# Fitting a nanobody to a PIN domain protein

The surface covered by this nanobody combined helices, loops and a short stretch of strand, with charged side chains lying beside hydrophobic ones. It belonged to a ribonuclease PIN domain-containing protein from the TACK group of archaea.

Target sequence: MHNKRYRIIDTTALLMWHIPFDTDVINVTTDSVLKEIKKDELTKSIVDSYLEAKRIIVKKPKKEYIDRAYRLALETGDKIKMSDTDIEIVALALQLADEGSDVEVITDDYSIQNILQRMNINILSYFRKIKNIYNWVLVCEKCGKKYPNDYDKEYCEICGGRIIRKRKNL

Starting nanobody (VHH): EVQLVESGGGLVQPGGSLRLSCVGSGRTFRGISYGWYRQAPGQEPEFLARIYVSDKIDYADSVKGRFTISRDLAKSTVYLQMDYLKPEDTAVYYCNAESEASGLNAWGQGTQVTVSS

Computed backbone of the complex, before any changes:
Amino acid sequence: MHNKRYRIIDTTALLMWHIPFDTDVINVTTDSVLKEIKKDELTKSIVDSYLEAKRIIVKKPKKEYIDRAYRLALETGDKIKMSDTDIEIVALALQLADEGSDVEVITDDYSIQNILQRMNINILSYFRKIKNIYNWVLVCEKCGKKYPNDYDKEYCEICGGRIIRKRKNL
Amino acid sequence: EVQLVESGGGLVQPGGSLRLSCVGSGRTFRGISYGWYRQAPGQEPEFLARIYVSDKIDYADSVKGRFTISRDLAKSTVYLQMDYLKPEDTAVYYCNAESEASGLNAWGQGTQVTVSS
């Protein structure tokens, strides 16, 4: 019997990523992430629409897990590069995992990744998660050359054609 | 599918120490907590300790301060260090792996610990 699956989304992933409706996965973030986002009217509007549509929910990690995440960050040497928001993401991941949920954290933050990999919690970058969810590949629209999903240029280096995303499961 | 094999049991004098090991094999995965239980003849099974993903640990009051659970993820091994052993600790000790996310509930075959009086 499946338990709930949670996808924890940091600030950057929330802003950069169209969160899909998914009946099998609960997309979750923290109050601190929301506070960072709501400094800007445009980003606030996007996030508010996600909340109103219930495409993302907010959870506050218990103090016990905040303290545990803080201690882990000190032990690994990552704390100096981590904000309070980063600590909350780690804390929520640890808490939900301890509660028996299937947890993945979407982040490109190296410090969050470092801590959670040591705790054997699934970490996905939003480039990798976006690619996995949508099964996209990068191809040149003219010559069809395939590029790695971390290719960062707009044009094909072979023929000068535009690089586009193409659905893999075609 | 996880298979668990306990080891490290044996005969020990009162006041002595033993370290039990539980080696997991098969597919080990995220969200697994590991626990130790024991059962003496004619008794109900007794929870002893559990270690969670975050390394949060729960101990039964009866063993708190004497037993220590730990794990080594690289070796897929969970340990139970038992100190100041008493004749009342004589039992078969079982390792358990649980994951609500995968529906996992695996048990080892047990290892006998005997504390001679």

All structures and effects on binding were computed with a model, and none was measured. A script chose the edits and applied them to the running best, initially the starting design. Residues are numbered sequentially along each chain, not by an antibody scheme.

## Step 1: V53L

The first edit lengthened V53 in the binder's CDR2 loop. Its contacts were unknown, because the model could not place the starting design reliably. The variant came out behind in the prediction and was dropped. Its placement was also uncertain, leaving the loss unexplained.

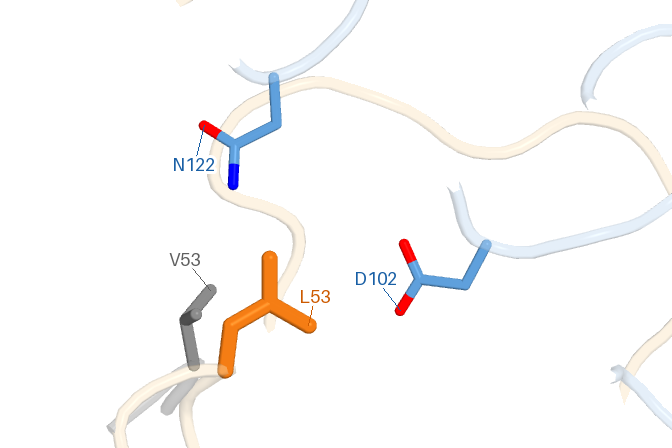
V53L near target D102 and N122, with the old binder laid onto the new pose, the old side chain gray, the new one orange and target residues blue. Here and below, any dashes link polar atoms that lie close in one sampled model; some don't hold up in repeat predictions, and the text doesn't count them.

## Step 2: K56R

Binder K56, also in CDR2 and without known contacts, became arginine. Predicted binding was about the same, so lysine stayed. The arginine hydrogen-bonded to target Y65 and formed a salt bridge with target D98, showing that plausible contacts need not bring an advantage.

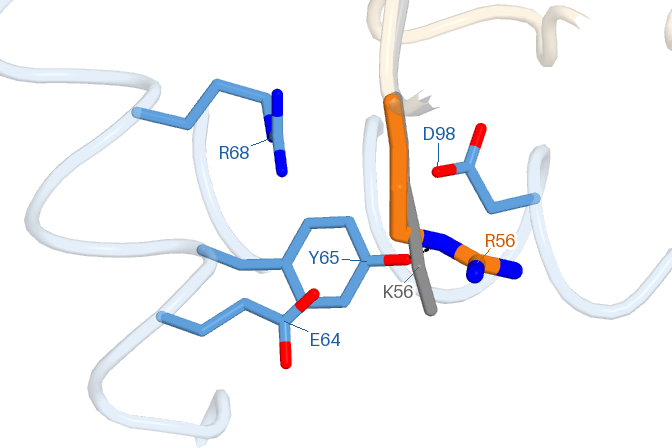
K56R with target E64, Y65, R68 and D98.

## Step 3: K56D

The same lysine became aspartate, reversing its charge. By the model, this design was less likely to bind, and it was discarded. Repulsion from acidic target residues was a possible cause, but there was no dependable structure to check.

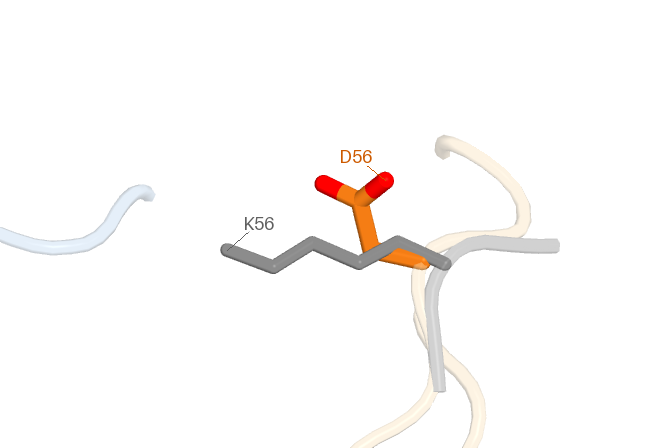
K56D, with the old binder laid onto the new pose and no target residue close enough to draw.

## Step 4: R30Y

In CDR1, tyrosine replaced R30, whose contacts were likewise unknown. The design came out ahead in the prediction and became the running best. Y30 lay against target N120, I121 and N122 in a now well-defined complex. Its flat ring probably suited this loop better than a flexible, charged chain.

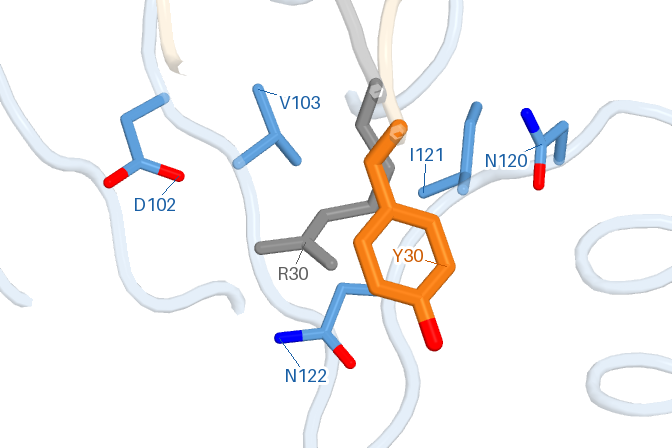
R30Y with target D102, V103, N120, I121 and N122.

## Step 5: K56F

Binder K56, which now grazed target E64, Y65 and D98, became phenylalanine. The prediction hardly moved, and the edit was not kept. The ring rested on target E64, Y65 and R68, apparently offering little more than lysine had.

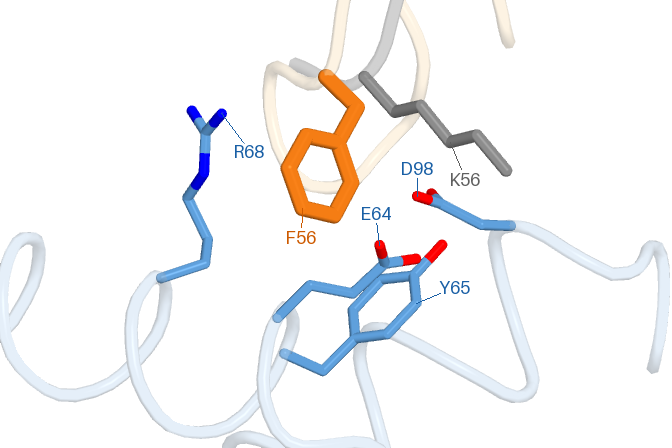
K56F with target E64, Y65, R68 and D98.

## Step 6: F29Y

This edit added a hydroxyl to CDR1 residue F29, which made a backbone hydrogen bond to target N120. The variant finished level in the prediction and was set aside. That bond survived, as expected for a backbone contact, although binder D55 lost its packing against target R68.

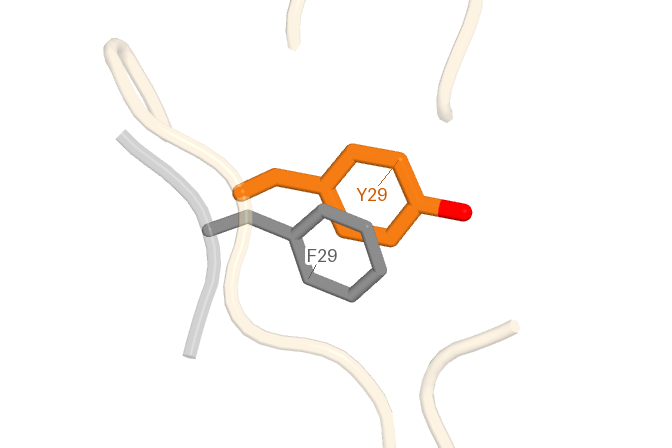
F29Y, with no target residue close enough to draw.

## Step 7: G31S and S54Y

Two small binder residues were enlarged. G31 in CDR1 only brushed target N120. S54 in CDR2 nestled against target Y65 and L94, hydrogen-bonding through its backbone to R68 and D98 and through its hydroxyl to D98.

The pair fell far behind in the prediction and was rejected, with no reliable placement. Tyrosine may have been too bulky for the serine's space, but neither edit was tested alone.

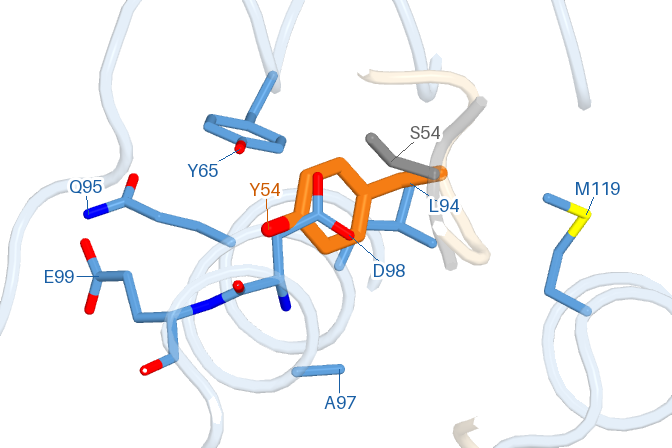
S54Y laid onto the earlier design's pose, near target Y65, L94, A97 and D98.

## Step 8: Y30K

Lysine replaced binder Y30, the ring lying across target N120, I121 and N122. The model judged this variant far less likely to bind, so tyrosine remained. The complex was no longer well defined. With both lysine and arginine faring worse than tyrosine, the loop seemed to prefer a ring to a long cationic chain.

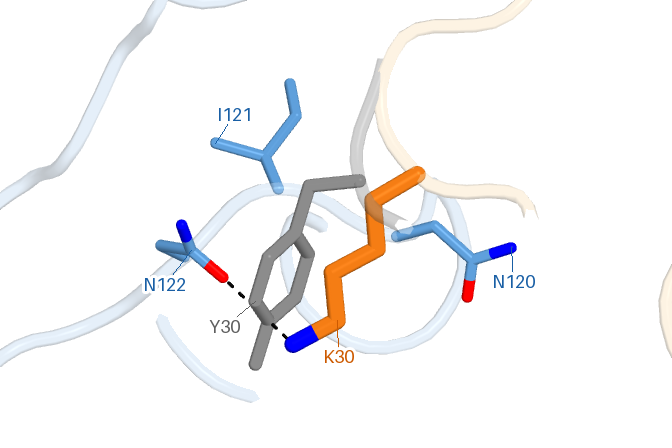
Y30K with target N120, I121 and N122.

## Step 9: G31N

Binder G31, in light contact with target N120, became asparagine. The design came out behind in the prediction and was dropped. Its contacts could not be trusted, though a side chain here might have crowded the target or restricted a backbone shape available to glycine.

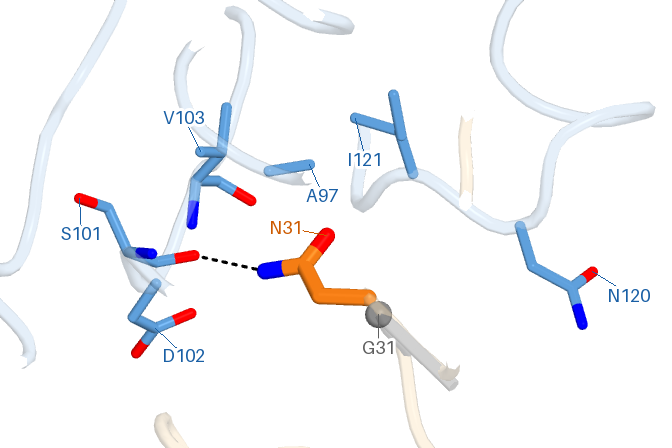
G31N with target A97, D102, N120 and I121.

## Step 10: S54G and D55E

One edit removed the side chain of binder S54, which met target Y65, L94 and D98. The other lengthened binder D55, which leaned on target R68 and formed a salt bridge with it. Together they came out far behind in the prediction, and neither was kept. The model found no convincing arrangement, perhaps because glycine gave up the hydroxyl and loosened the loop, though this step could not separate the edits.

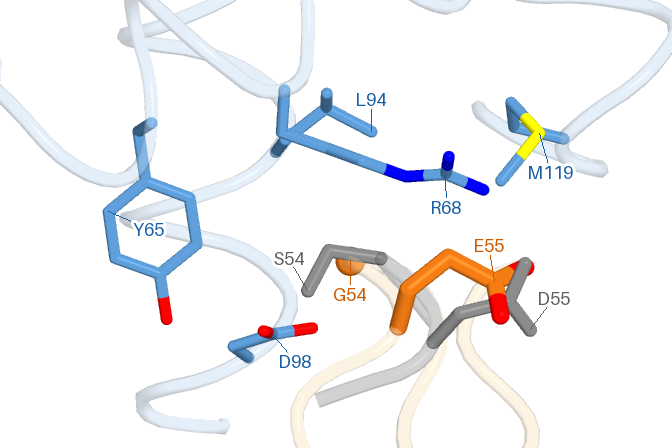
S54G and D55E laid onto the earlier design's pose, with target Y65, R68, L94, D98 and M119.

## Step 11: Y30W and V53T

Binder Y30, on the target's N120 to N122 loop, became tryptophan. Binder V53, which sat against target A97 and I121 and made a backbone hydrogen bond to D98, became threonine. Binding was far less likely by the model, and the running best stood. No trustworthy contacts emerged. Either the larger ring or a hydroxyl in a hydrophobic spot could have been responsible.

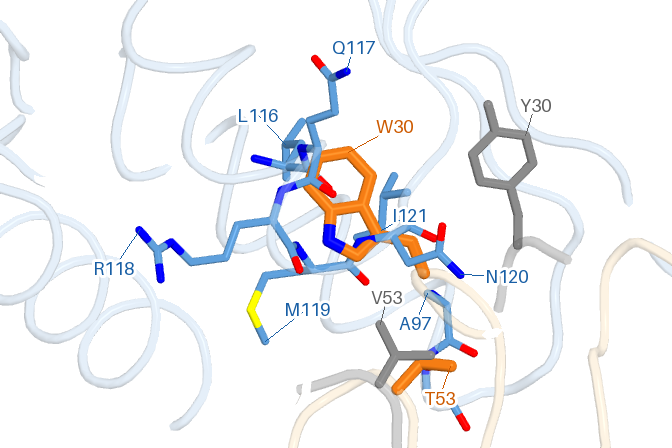
Y30W and V53T laid onto the earlier design's pose, near target A97, D98, N120 and I121.

## Step 12: D55E and E100K

Binder D55, the salt-bridge partner of target R68, became glutamate. In CDR3, lysine replaced E100, which skimmed target N3, E99 and G100. This pair came out far ahead in the prediction and became the running best.

E55 reached target M119, and K100 settled against target G100. Reversing a negative charge near target E99 may have relieved repulsion, while the longer acid may have improved packing. The gain could not be assigned to either edit, but it suggested that S54G had been the problem in step 10.

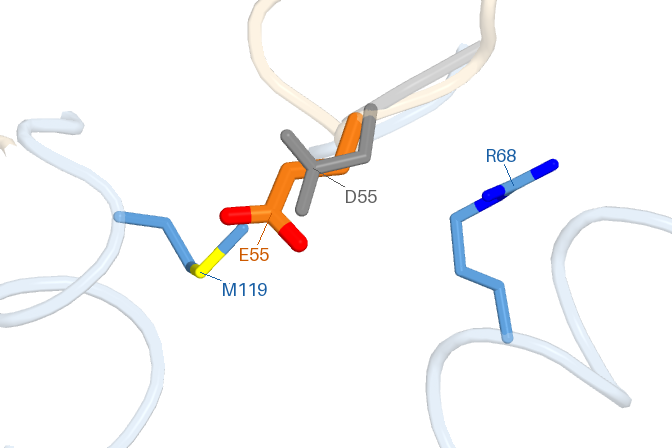
D55E with target R68 and M119.

## Step 13: K56F

Phenylalanine again replaced binder K56, which now formed a salt bridge with target E64. The designs were about even in the prediction, so the running best was unchanged. The ring's packing against target E64, Y65 and R68 probably just offset the lost charge pair.

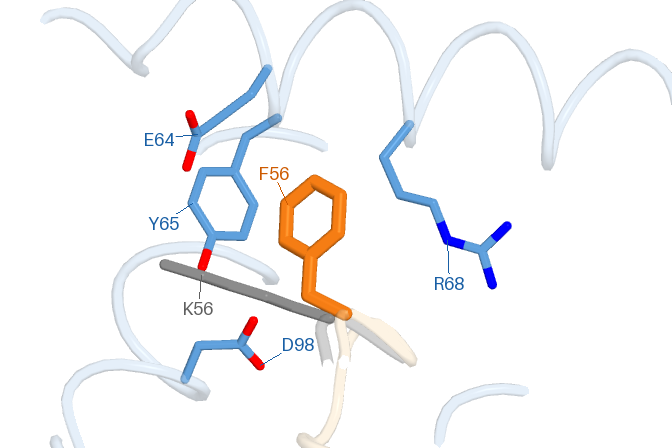
K56F beside target E64, Y65, R68 and D98.

## Step 14: S33I

CDR1 residue S33, which had no consistent contact with the target, became isoleucine. The model found this design more likely to bind, and the edit was carried forward. I33 only grazed target D98, too little to explain the gain. It may instead have steadied the binder's own loops.

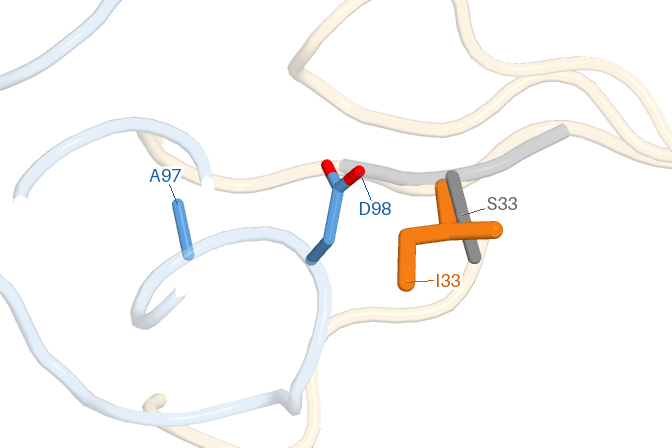
S33I with target A97 and D98.

## Step 15: V53I and S54M

Two CDR2 neighbours grew: V53, against target A97 and I121, and S54, against target Y65 and L94. Both had hydrogen-bonded to target D98. The prediction put the variant far behind, and it was discarded. It could not be placed with confidence, consistent with a snug site lacking room for extra bulk, or with a need for the serine hydroxyl.

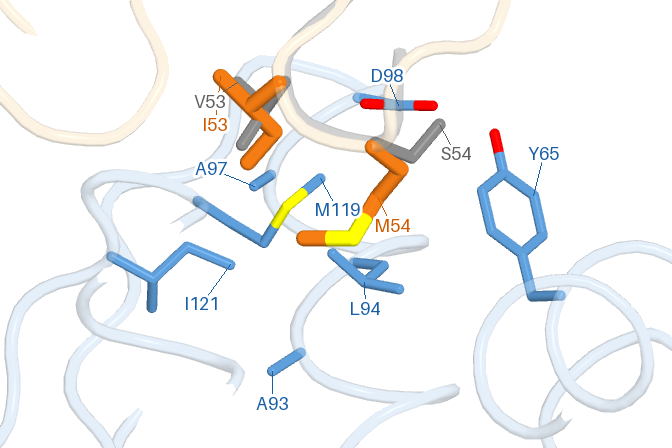
V53I and S54M laid onto the earlier design's pose, near target Y65, L94, A97, D98 and I121.

## Step 16: Y52R

Arginine replaced Y52, a CDR2 residue resting on target D98. The variant came out behind in the prediction, and tyrosine was retained. R52 still touched D98 and hydrogen-bonded to its backbone, but made no salt bridge despite the opposite charges. The rigid ring probably gave better support.

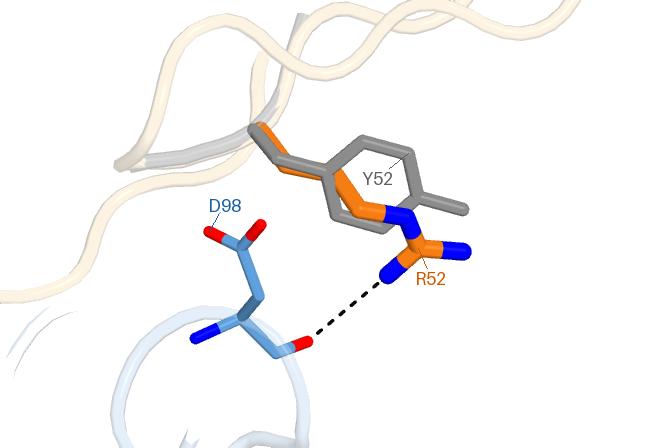
Y52R with target D98.

## Step 17: K56F and S99H

Binder K56, still paired with target E64, became phenylalanine, while S99 in CDR3, with no lasting target contact, became histidine. The combination came out ahead in the prediction and became the running best.

F56 covered target E64, Y65 and R68, and H99 met target D102. Elsewhere, binder G31 gained a hydrogen bond between its backbone and that of target N120, while binder I33 and A101 packed against target D98 and S101, respectively. The interface appeared to have drawn closer. K56F had been neutral alone, hinting at a role for histidine, but neither edit was isolated in this background.

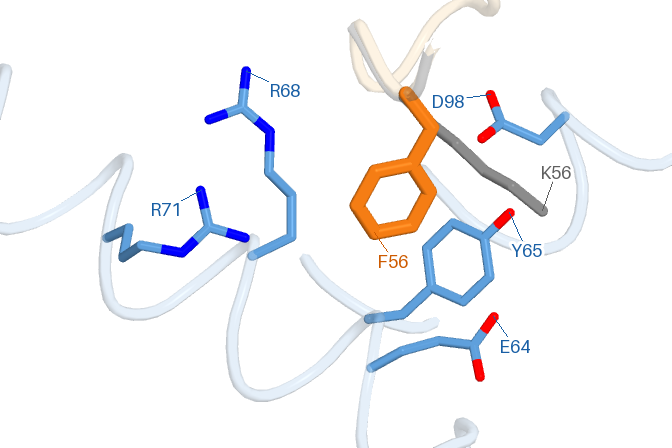
K56F with target E64, Y65, R68, R71 and D98.

## Step 18: Y52S and S54R

Binder Y52, lying on target D98, shrank to serine, and binder S54, held among target Y65, R68, L94 and D98, grew to arginine. By the model, the result was far less likely to bind, and it was rejected. No reliable complex remained. Losing the ring, crowding the serine's site, or both could have accounted for this.

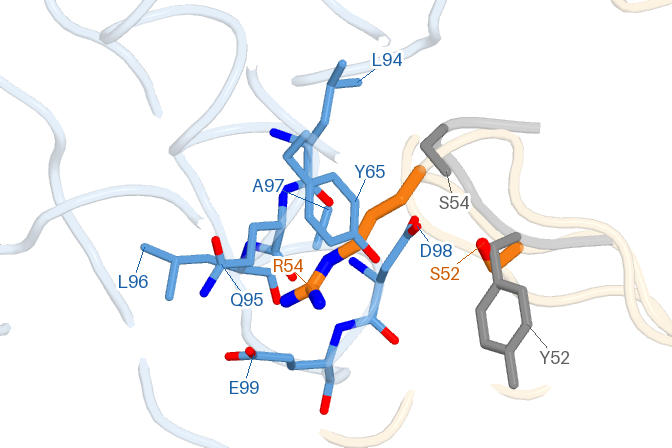
Y52S and S54R laid onto the earlier design's pose, near target Y65, L94, A97 and D98.

## The final design

The overall best came from step 17 and stood far ahead of the start in the prediction, with a confidently modelled interface. It carried R30Y, S33I, D55E, K56F, S99H and E100K.

Final sequence: EVQLVESGGGLVQPGGSLRLSCVGSGRTFYGIIYGWYRQAPGQEPEFLARIYVSEFIDYADSVKGRFTISRDLAKSTVYLQMDYLKPEDTAVYYCNAEHKASGLNAWGQGTQVTVSS

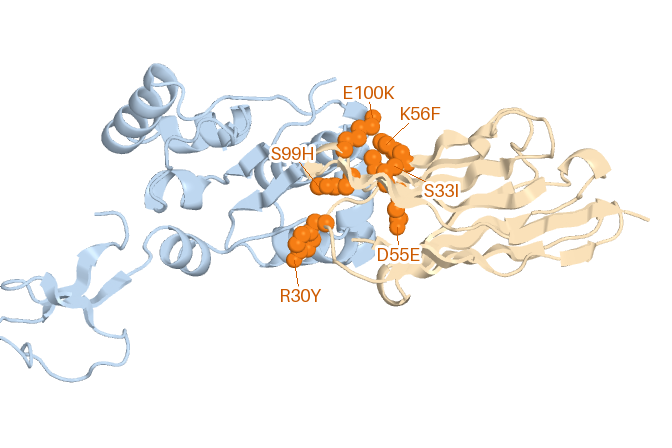
The final complex, with the target pale blue, the binder pale orange and side chains that differ from the start as orange spheres.

## What the target wants from a binder

The predictions favored a CDR2 fitted closely around target D98: aromatic Y52, compact hydrophobic V53 against target A97 and I121, and small, hydrogen-bonding S54. Beside them, acidic E55 touched target M119 and, in the final model, formed a salt bridge with target R68. Binder position 56 accepted lysine, arginine or phenylalanine.

In CDR1, they favored tyrosine at 30 on the target's N120 to N122 loop, glycine at 31 and isoleucine at 33. In CDR3, they favored H99 against target D102 and K100 against target G100, although each arrived with another edit.

The predictions argued against lysine or arginine at binder position 30, asparagine at 31, arginine at 52 and aspartate at 56. Every variant altering binder V53 or S54 also fell behind, so both are best preserved, with the caution that S54 was only ever changed alongside another residue.